Designing a minibinder for a phage tail assembly chaperone

A tyrosine stands out on a helix near the end of the target, the phage tail assembly chaperone protein E (also called 41 or 14). The starting design, a 94-residue helical minibinder, lays part of its second helix against that aromatic side chain. Nothing here rests on binding measurements: every structure and every effect is a prediction.

Target sequence: MAFRLSKTRTFTATVHVGEESFVATFRALPDAQLSEFDAPGAETQKSFLRRVIAGLDGLLDDQDLPLGFSRELLEDLLDYSDLRVAMLGAYHTGFYRAKAGN

Starting binder: SIERLKRKVERLDRKFERIKRSPDSEPSLSELAEFFELVAEIMDEFPGSREFPFLYHRFLAEAGRAGSPRDEIDVFKEYFRELLRELERVERRA

The predicted pose of the binder on its target:
């Protein structure tokens, strides 16, 4: 069985926010590209998440209607530090499991 | 082994103490990656545990409520203490 290397490897992971959750689709970055994001701080976290988030599912507006993925929606989420931490957690735990061959 | 996981948590605790003393008090993405990967490693080692996921979800909520970067580092450090305490509890039952 052969492994197919695509130009954009993706995975999904659940982003947990309190008792609620949503699903993010992430682009798995090669290790070499992580050095672009060495600086600490919120702006680097946002830049990384902008780079790796390819989709968001399971988000609702204040009327419980589905919100479709858009870059505008992503920017709204990135302004909240709890959502950034949760999305970073989902990325790295999901990426770890993908690396372990799970 | 549990001892290996405890050493990894202690190493992160020392790294985050250094981060707290830095001018920005903010971890790099590589430090965050190391942290979250250890969290995943612990949960994979103990897949039947309800406590390790509970501690993690509580950490996420507390980190989101932190009022400053220094306060957020304190949330990380408290989580490290909770992880060590739970690892020791699991070890005693082995």
């Amino acid at each position: 069985m052969a492994f197919r290397l695509s130009k954009t490897r993706t995975f999904t992971a659940t982003v947990h926010v309190g008792e609620e959750s949503f699903v993010a689709t992430f682009r798995a970055l090669p290790d070499a590209q992580l050095s672009e994001f060495d600086a600490p701080g919120a702006e680097t976290q946002k830049s990384f998440l902008r780079r790796v988030i390819a989709g968001l599912d399971g988000l609702l507006d204040d009327q419980d209607l589905p919100l479709g993925f858009s870059r505008e929606l992503l920017e709204d989420l990135l302004d909240y530090s709890d959502l950034r931490v949760a999305m970073l957690g989902a990325y790295h735990t999901g990426f770890y499991r993908a690396k372990a061959g799970n | 082994s549990i001892e290996r996981l405890k050493r990894k948590v202690e190493r992160l605790d020392r790294k985050f103490e250094r981060i707290k003393r830095s001018p920005d008090s903010e971890p790099s993405l590589s430090e965050l990656a190391e942290f979250f990967e250890l969290v995943a490693e612990i949960m994979d080692e103990f897949p039947g545990s309800r406590e390790f996921p509970f501690l993690y979800h509580r950490f996420l909520a507390e980190a989101g409520r932190a009022g400053s970067p220094r306060d957020e580092i304190d949330v990380f450090k408290e989580y490290f203490r909770e992880l060590l305490r739970e690892l020791e509890r699991v070890e005693r039952r082995a």

The tyrosine is Y96, and binder residues E37, A40 and E41 gather around it. Nearby, binder E37 and D44 form salt bridges with target K99 and R97, while binder F36 lies against target L88, G89 and H92. At the start of the same binder helix, L29 meets a largely hydrophobic patch that includes target F37 and F48.

What does E26P/F36L do to the starting design? Computed binding goes down. Binder E26, in a loop, had hydrogen-bonded to the backbone of target G41 and A42, which proline's side chain cannot do, and leucine offers less surface than the F36 ring. The variant cannot be placed reliably on the target, and either mutation could be responsible.

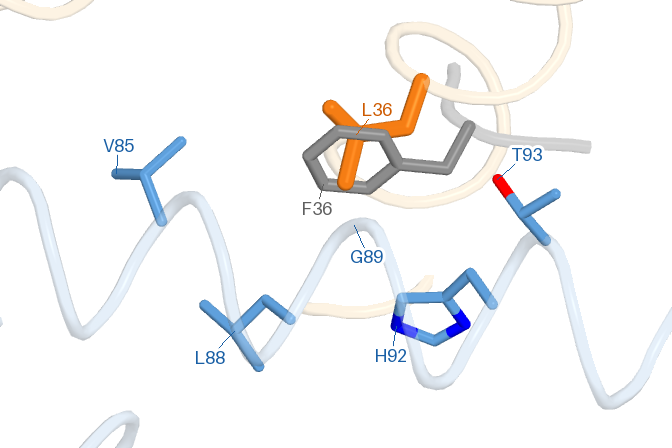
F36L beside target L88, G89 and H92, with the old side chain in gray, the new one in orange and target residues in blue. Throughout, dashed lines are the polar contacts of just the one model drawn; the text follows the consensus of the predictions, so the two can differ.

How does G64Y, in the binder's third helix, fare? It is inferior by the score. The glycine only grazes target S81 and D82, and with tyrosine there is no trustworthy model of the complex. There may be too little room for a ring where the chains approach.

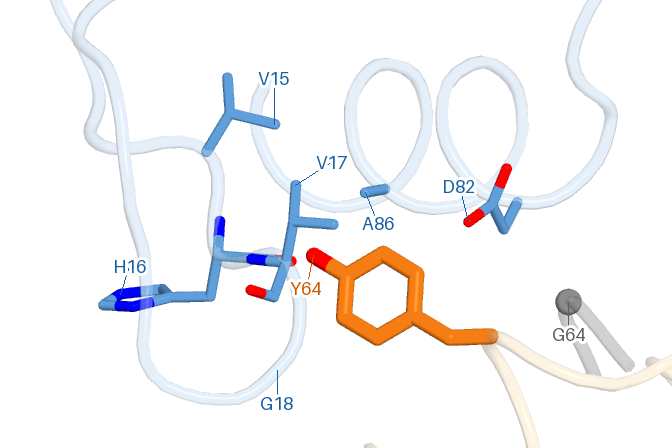
G64Y laid onto the earlier design's pose, near target H16, V17, D82 and A86.

What about E37M in the second helix? Computed binding stays about level. Methionine gives up the salt bridge to target K99, keeps Y96 and adds F95, while binder E26 stops resting against target G41. New nonpolar contact may offset the losses, and the mutation is not kept.

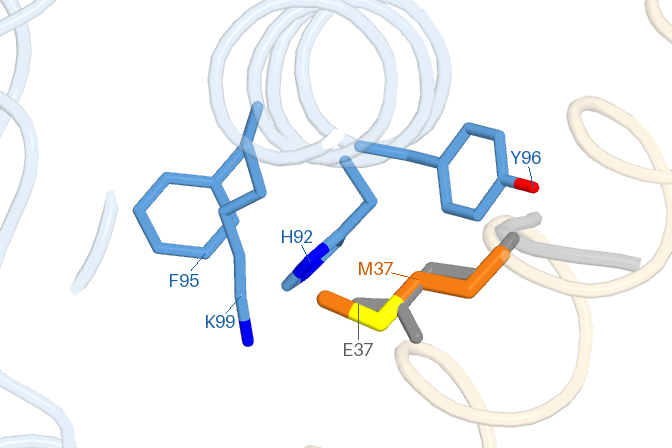
E37M with target H92, F95, Y96 and K99.

Does Y56V, in the third helix, change anything? Yes, computed binding falls. The tyrosine makes only marginal contact with target G89 and T93, and the variant has no dependable placement, so the contacts explain little. Valine's weak preference for helices could matter.

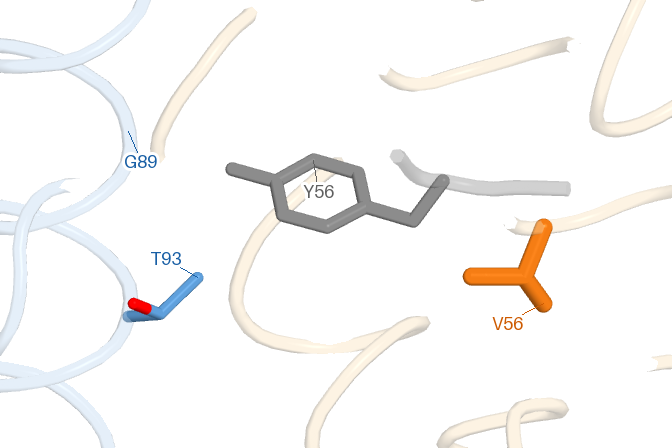
Y56V laid onto the earlier design's pose, near target G89 and T93.

What happens with G64R? This variant is inferior to the starting design by the score. Arginine could in principle pair with target D82, but no reliable bound arrangement emerges. As with tyrosine, bulk in place of glycine is a plausible cause.

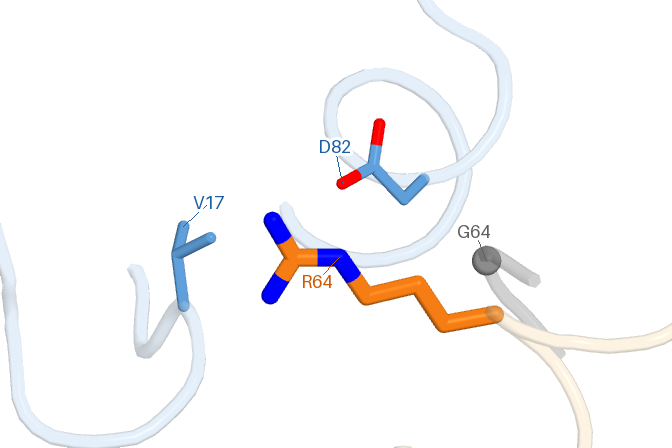
G64R with target V17 and D82.

And F36S, midway along the second helix? Computed binding drops. Small, polar serine is unlikely to cover target L88, G89 and H92 as phenylalanine does. Since glycine has no side chain, G89 probably leaves a hollow that suits a ring, though the variant's own contacts are uncertain.

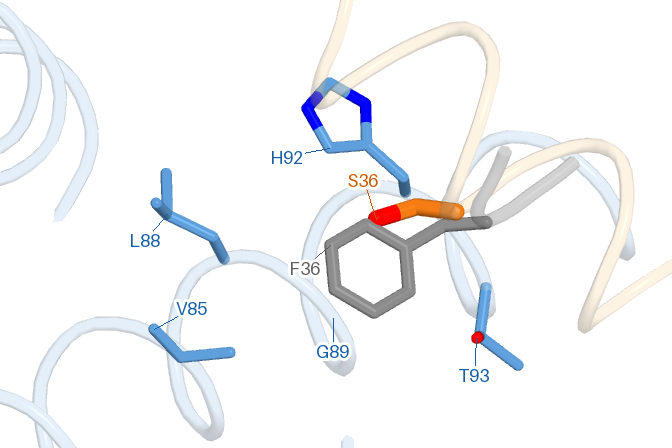
F36S with target V85, L88, G89, H92 and T93.

Where does L32Q, a turn earlier on that helix, leave things? By the score, about where they were. Leucine skims target Q45 and L88, whereas glutamine hydrogen-bonds to Q45. Binder S28 gains contact with target D38, but binder E26 loses its packing against G41, and binder L29 loses T44 and L88. The changes appear to cancel, and leucine stays.

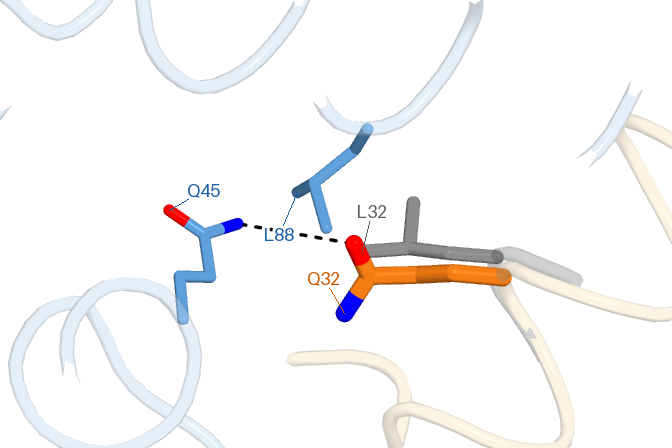
L32Q with target Q45 and L88.

What comes of S28T, in the loop before the second helix? Computed binding goes up. Serine hardly reaches target D38 and P40, while threonine settles against both. Its extra methyl group probably fills a small gap beside this target loop. The variant becomes the working design.

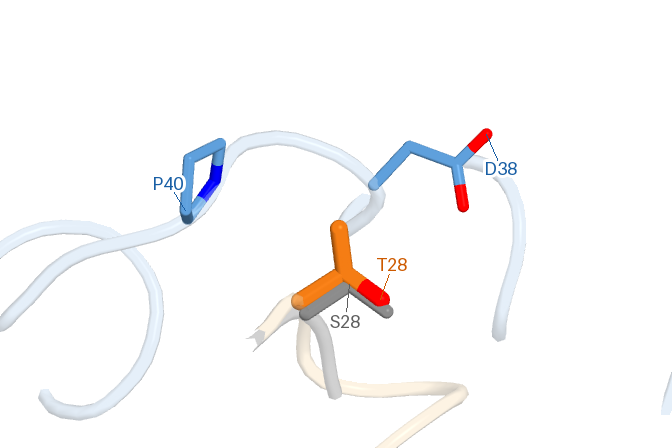
S28T with target D38 and P40.

How does the working design take H57R in the third helix? Computed binding goes down sharply. Binder H57 had rested against H16, on a target strand, and the arginine variant cannot be positioned with confidence. A compact ring may suit that spot better than a long, flexible, charged side chain.

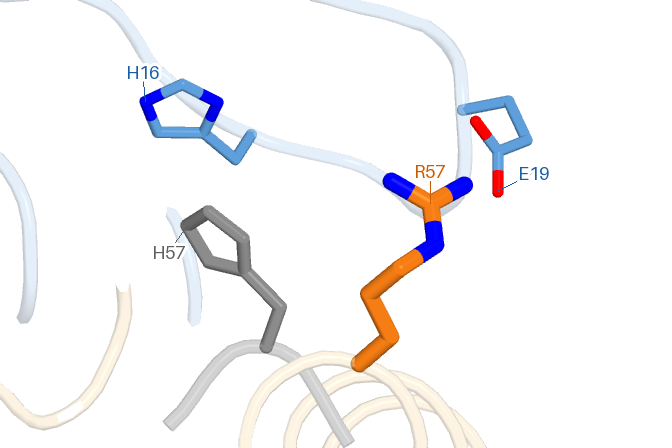
H57R laid onto the earlier design's pose, near target H16 and E19.

What is the effect of F36T? The variant is far inferior by the score, and its bound structure is uncertain. Like leucine and serine, threonine is smaller than phenylalanine and lacks its flat face, which supports the idea that target L88, G89 and H92 favor broad nonpolar cover.

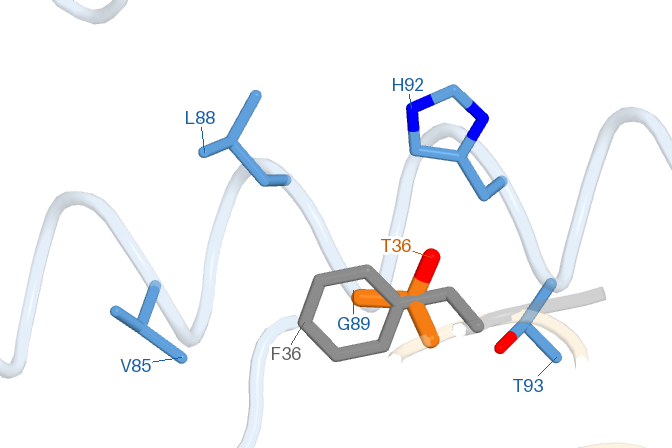
F36T with target V85, L88, G89, H92 and T93.

Does E72I, in the fourth helix, make a difference? It sends computed binding down. Glutamate brushes target V85, and isoleucine brushes S81 instead. Such faint contacts do not account for the loss.

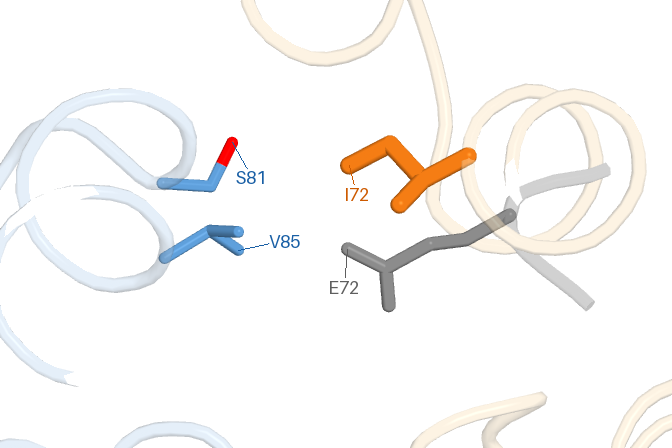
E72I with target S81 and V85.

What follows from A40K in the second helix? Computed binding falls steeply. The alanine's methyl group tucks against target T93 and Y96, and no credible complex is found with lysine. Crowding is a likely reason, perhaps worsened by placing a positive charge near target R97.

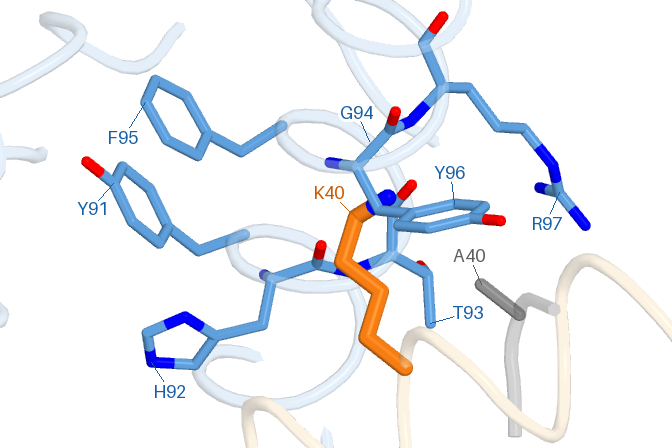
A40K laid onto the earlier design's pose, near target T93, Y96 and R97.

How about L60F in the third helix? It is inferior by the score. Leucine lightly touches target H16, V85 and A86, whereas phenylalanine presses against V85 and A86. The contacts do not explain the decline, and they show that closer packing need not improve a prediction.

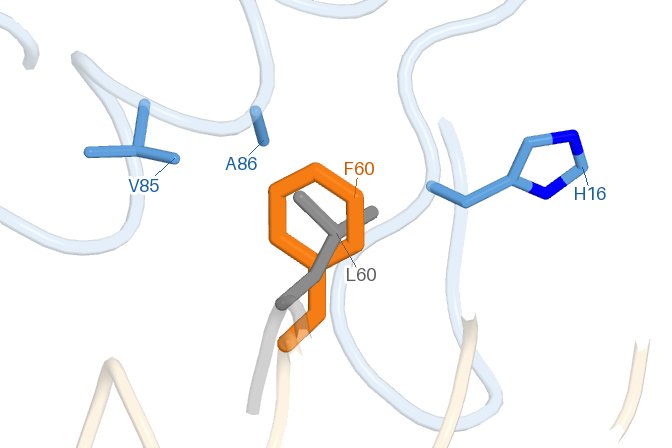
L60F with target H16, V85 and A86.

What does the pair A40W/G64L bring? It brings a large drop in computed binding, with no reliable placement. Both mutations enlarge tiny residues, one facing target T93 and Y96, the other S81 and D82. Their effects cannot be separated, but crowding would fit the earlier variants at both positions.

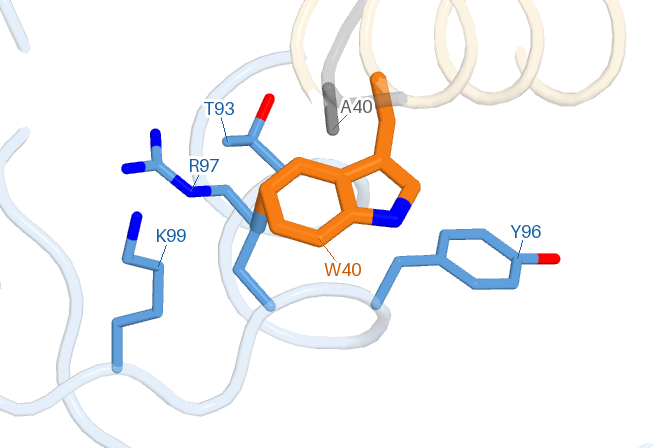
A40W with target T93, Y96, R97 and K99.

What happens with E17Q in the first helix? The variant is superior by the score and becomes the working design. Neither glutamate nor glutamine holds a lasting contact with the target, so the interface offers no explanation. Removing a negative charge might act indirectly, through the binder's own structure.

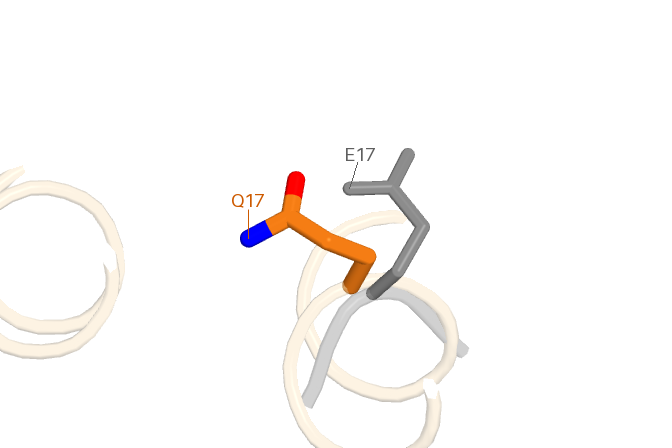
E17Q, with no target residue close enough to be drawn.

How does E26A/L29R, in the loop and at the start of the second helix, compare? Computed binding goes up by a wide margin. Alanine gives up the hydrogen bond to the backbone of target G41 and only skirts P40 and G41. Leucine had touched target F37, T44, Q45, F48 and L88. Arginine keeps F37 and F48, adds L34 and forms a salt bridge with D38.

Nearby, binder S30 gains hydrogen bonds to target D38, including through the backbone, and binder D24 comes to rest on target P40. Arginine plausibly suits this site because its hydrocarbon stem can lie along the aromatic rings while its charged tip reaches the aspartate. Still, the mutations arrive together, so neither earns the credit alone. Both join the working design.

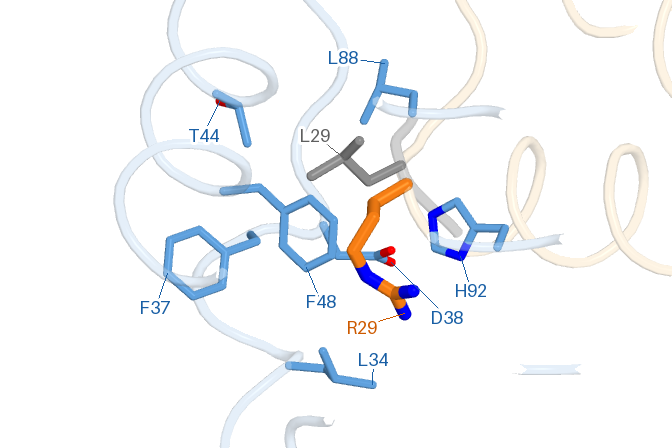
L29R with target L34, F37, D38 and F48.

What does E37T/G67K do? It leaves computed binding essentially unchanged. Threonine maintains the glutamate's contact with target Y96, and binder position 67, in a loop, has no persistent target contact with either side chain. As with E37M, a charge at position 37 seems dispensable. Neither mutation is carried forward.

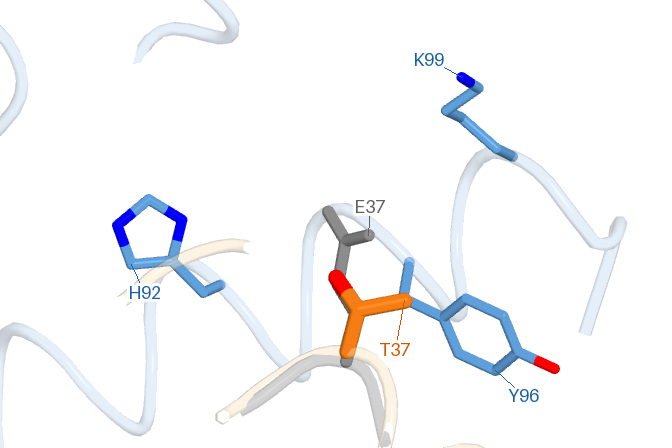
E37T with target H92, Y96 and K99.

And R29L/H57R? The variant is inferior to the working design by the score. Leucine touches target F37, T44 and F48 but loses L34 and the D38 salt bridge, and binder S30 loses its hydrogen bonds to D38. Binder R57 lies against target H16 and hydrogen-bonds to it, so arginine can fit there despite its earlier poor showing. Losing the bonds to D38 is a plausible cost, but either mutation may contribute.

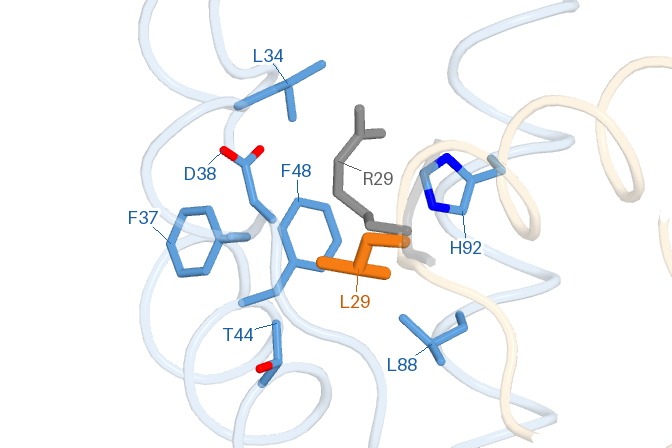
R29L with target L34, F37, D38, T44 and F48.

The best design overall carries E17Q/E26A/S28T/L29R. It is far superior to the start by the score, and its interface is predicted with confidence.

Final binder: SIERLKRKVERLDRKFQRIKRSPDSAPTRSELAEFFELVAEIMDEFPGSREFPFLYHRFLAEAGRAGSPRDEIDVFKEYFRELLRELERVERRA

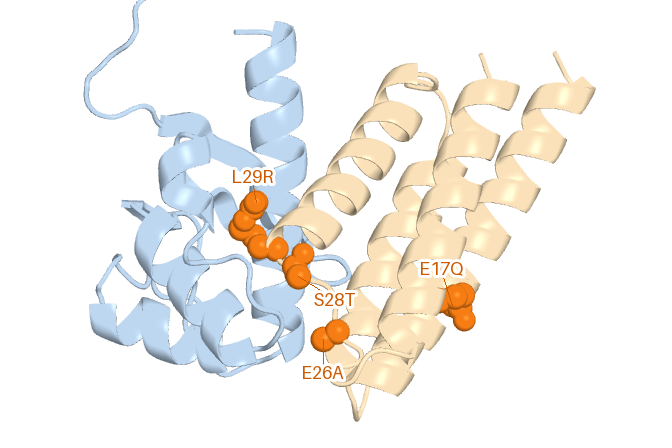
The whole final complex, with the target in pale blue, the binder in pale orange and side chains that differ from the start as orange spheres.

The predictions favor a binder whose second helix spans the target from D38 to Y96. At one end, they favor threonine at binder position 28, arginine at 29 (together with alanine at 26) and serine at 30. This arrangement engages target D38 while covering L34, F37 and F48. Further along, they favor an aromatic F36 over target L88, G89 and H92, and a small A40 against T93 and Y96. Binder A33, E41 and D44 meet target H92, Y96 and R97 respectively, though no variant tests them. Binder position 37 appears tolerant, keeping its contact with Y96 as glutamate, methionine or threonine.

Elsewhere in the binder, the predictions favor H57 against target H16, L60 against V85 and glycine at 64, which makes a backbone hydrogen bond to S81 in the final model. They also prefer Q17, Y56 and E72, for reasons the contacts leave open. The changes they disfavor most consistently are shrinking F36, putting arginine at 57 and adding bulk at 40 or 64.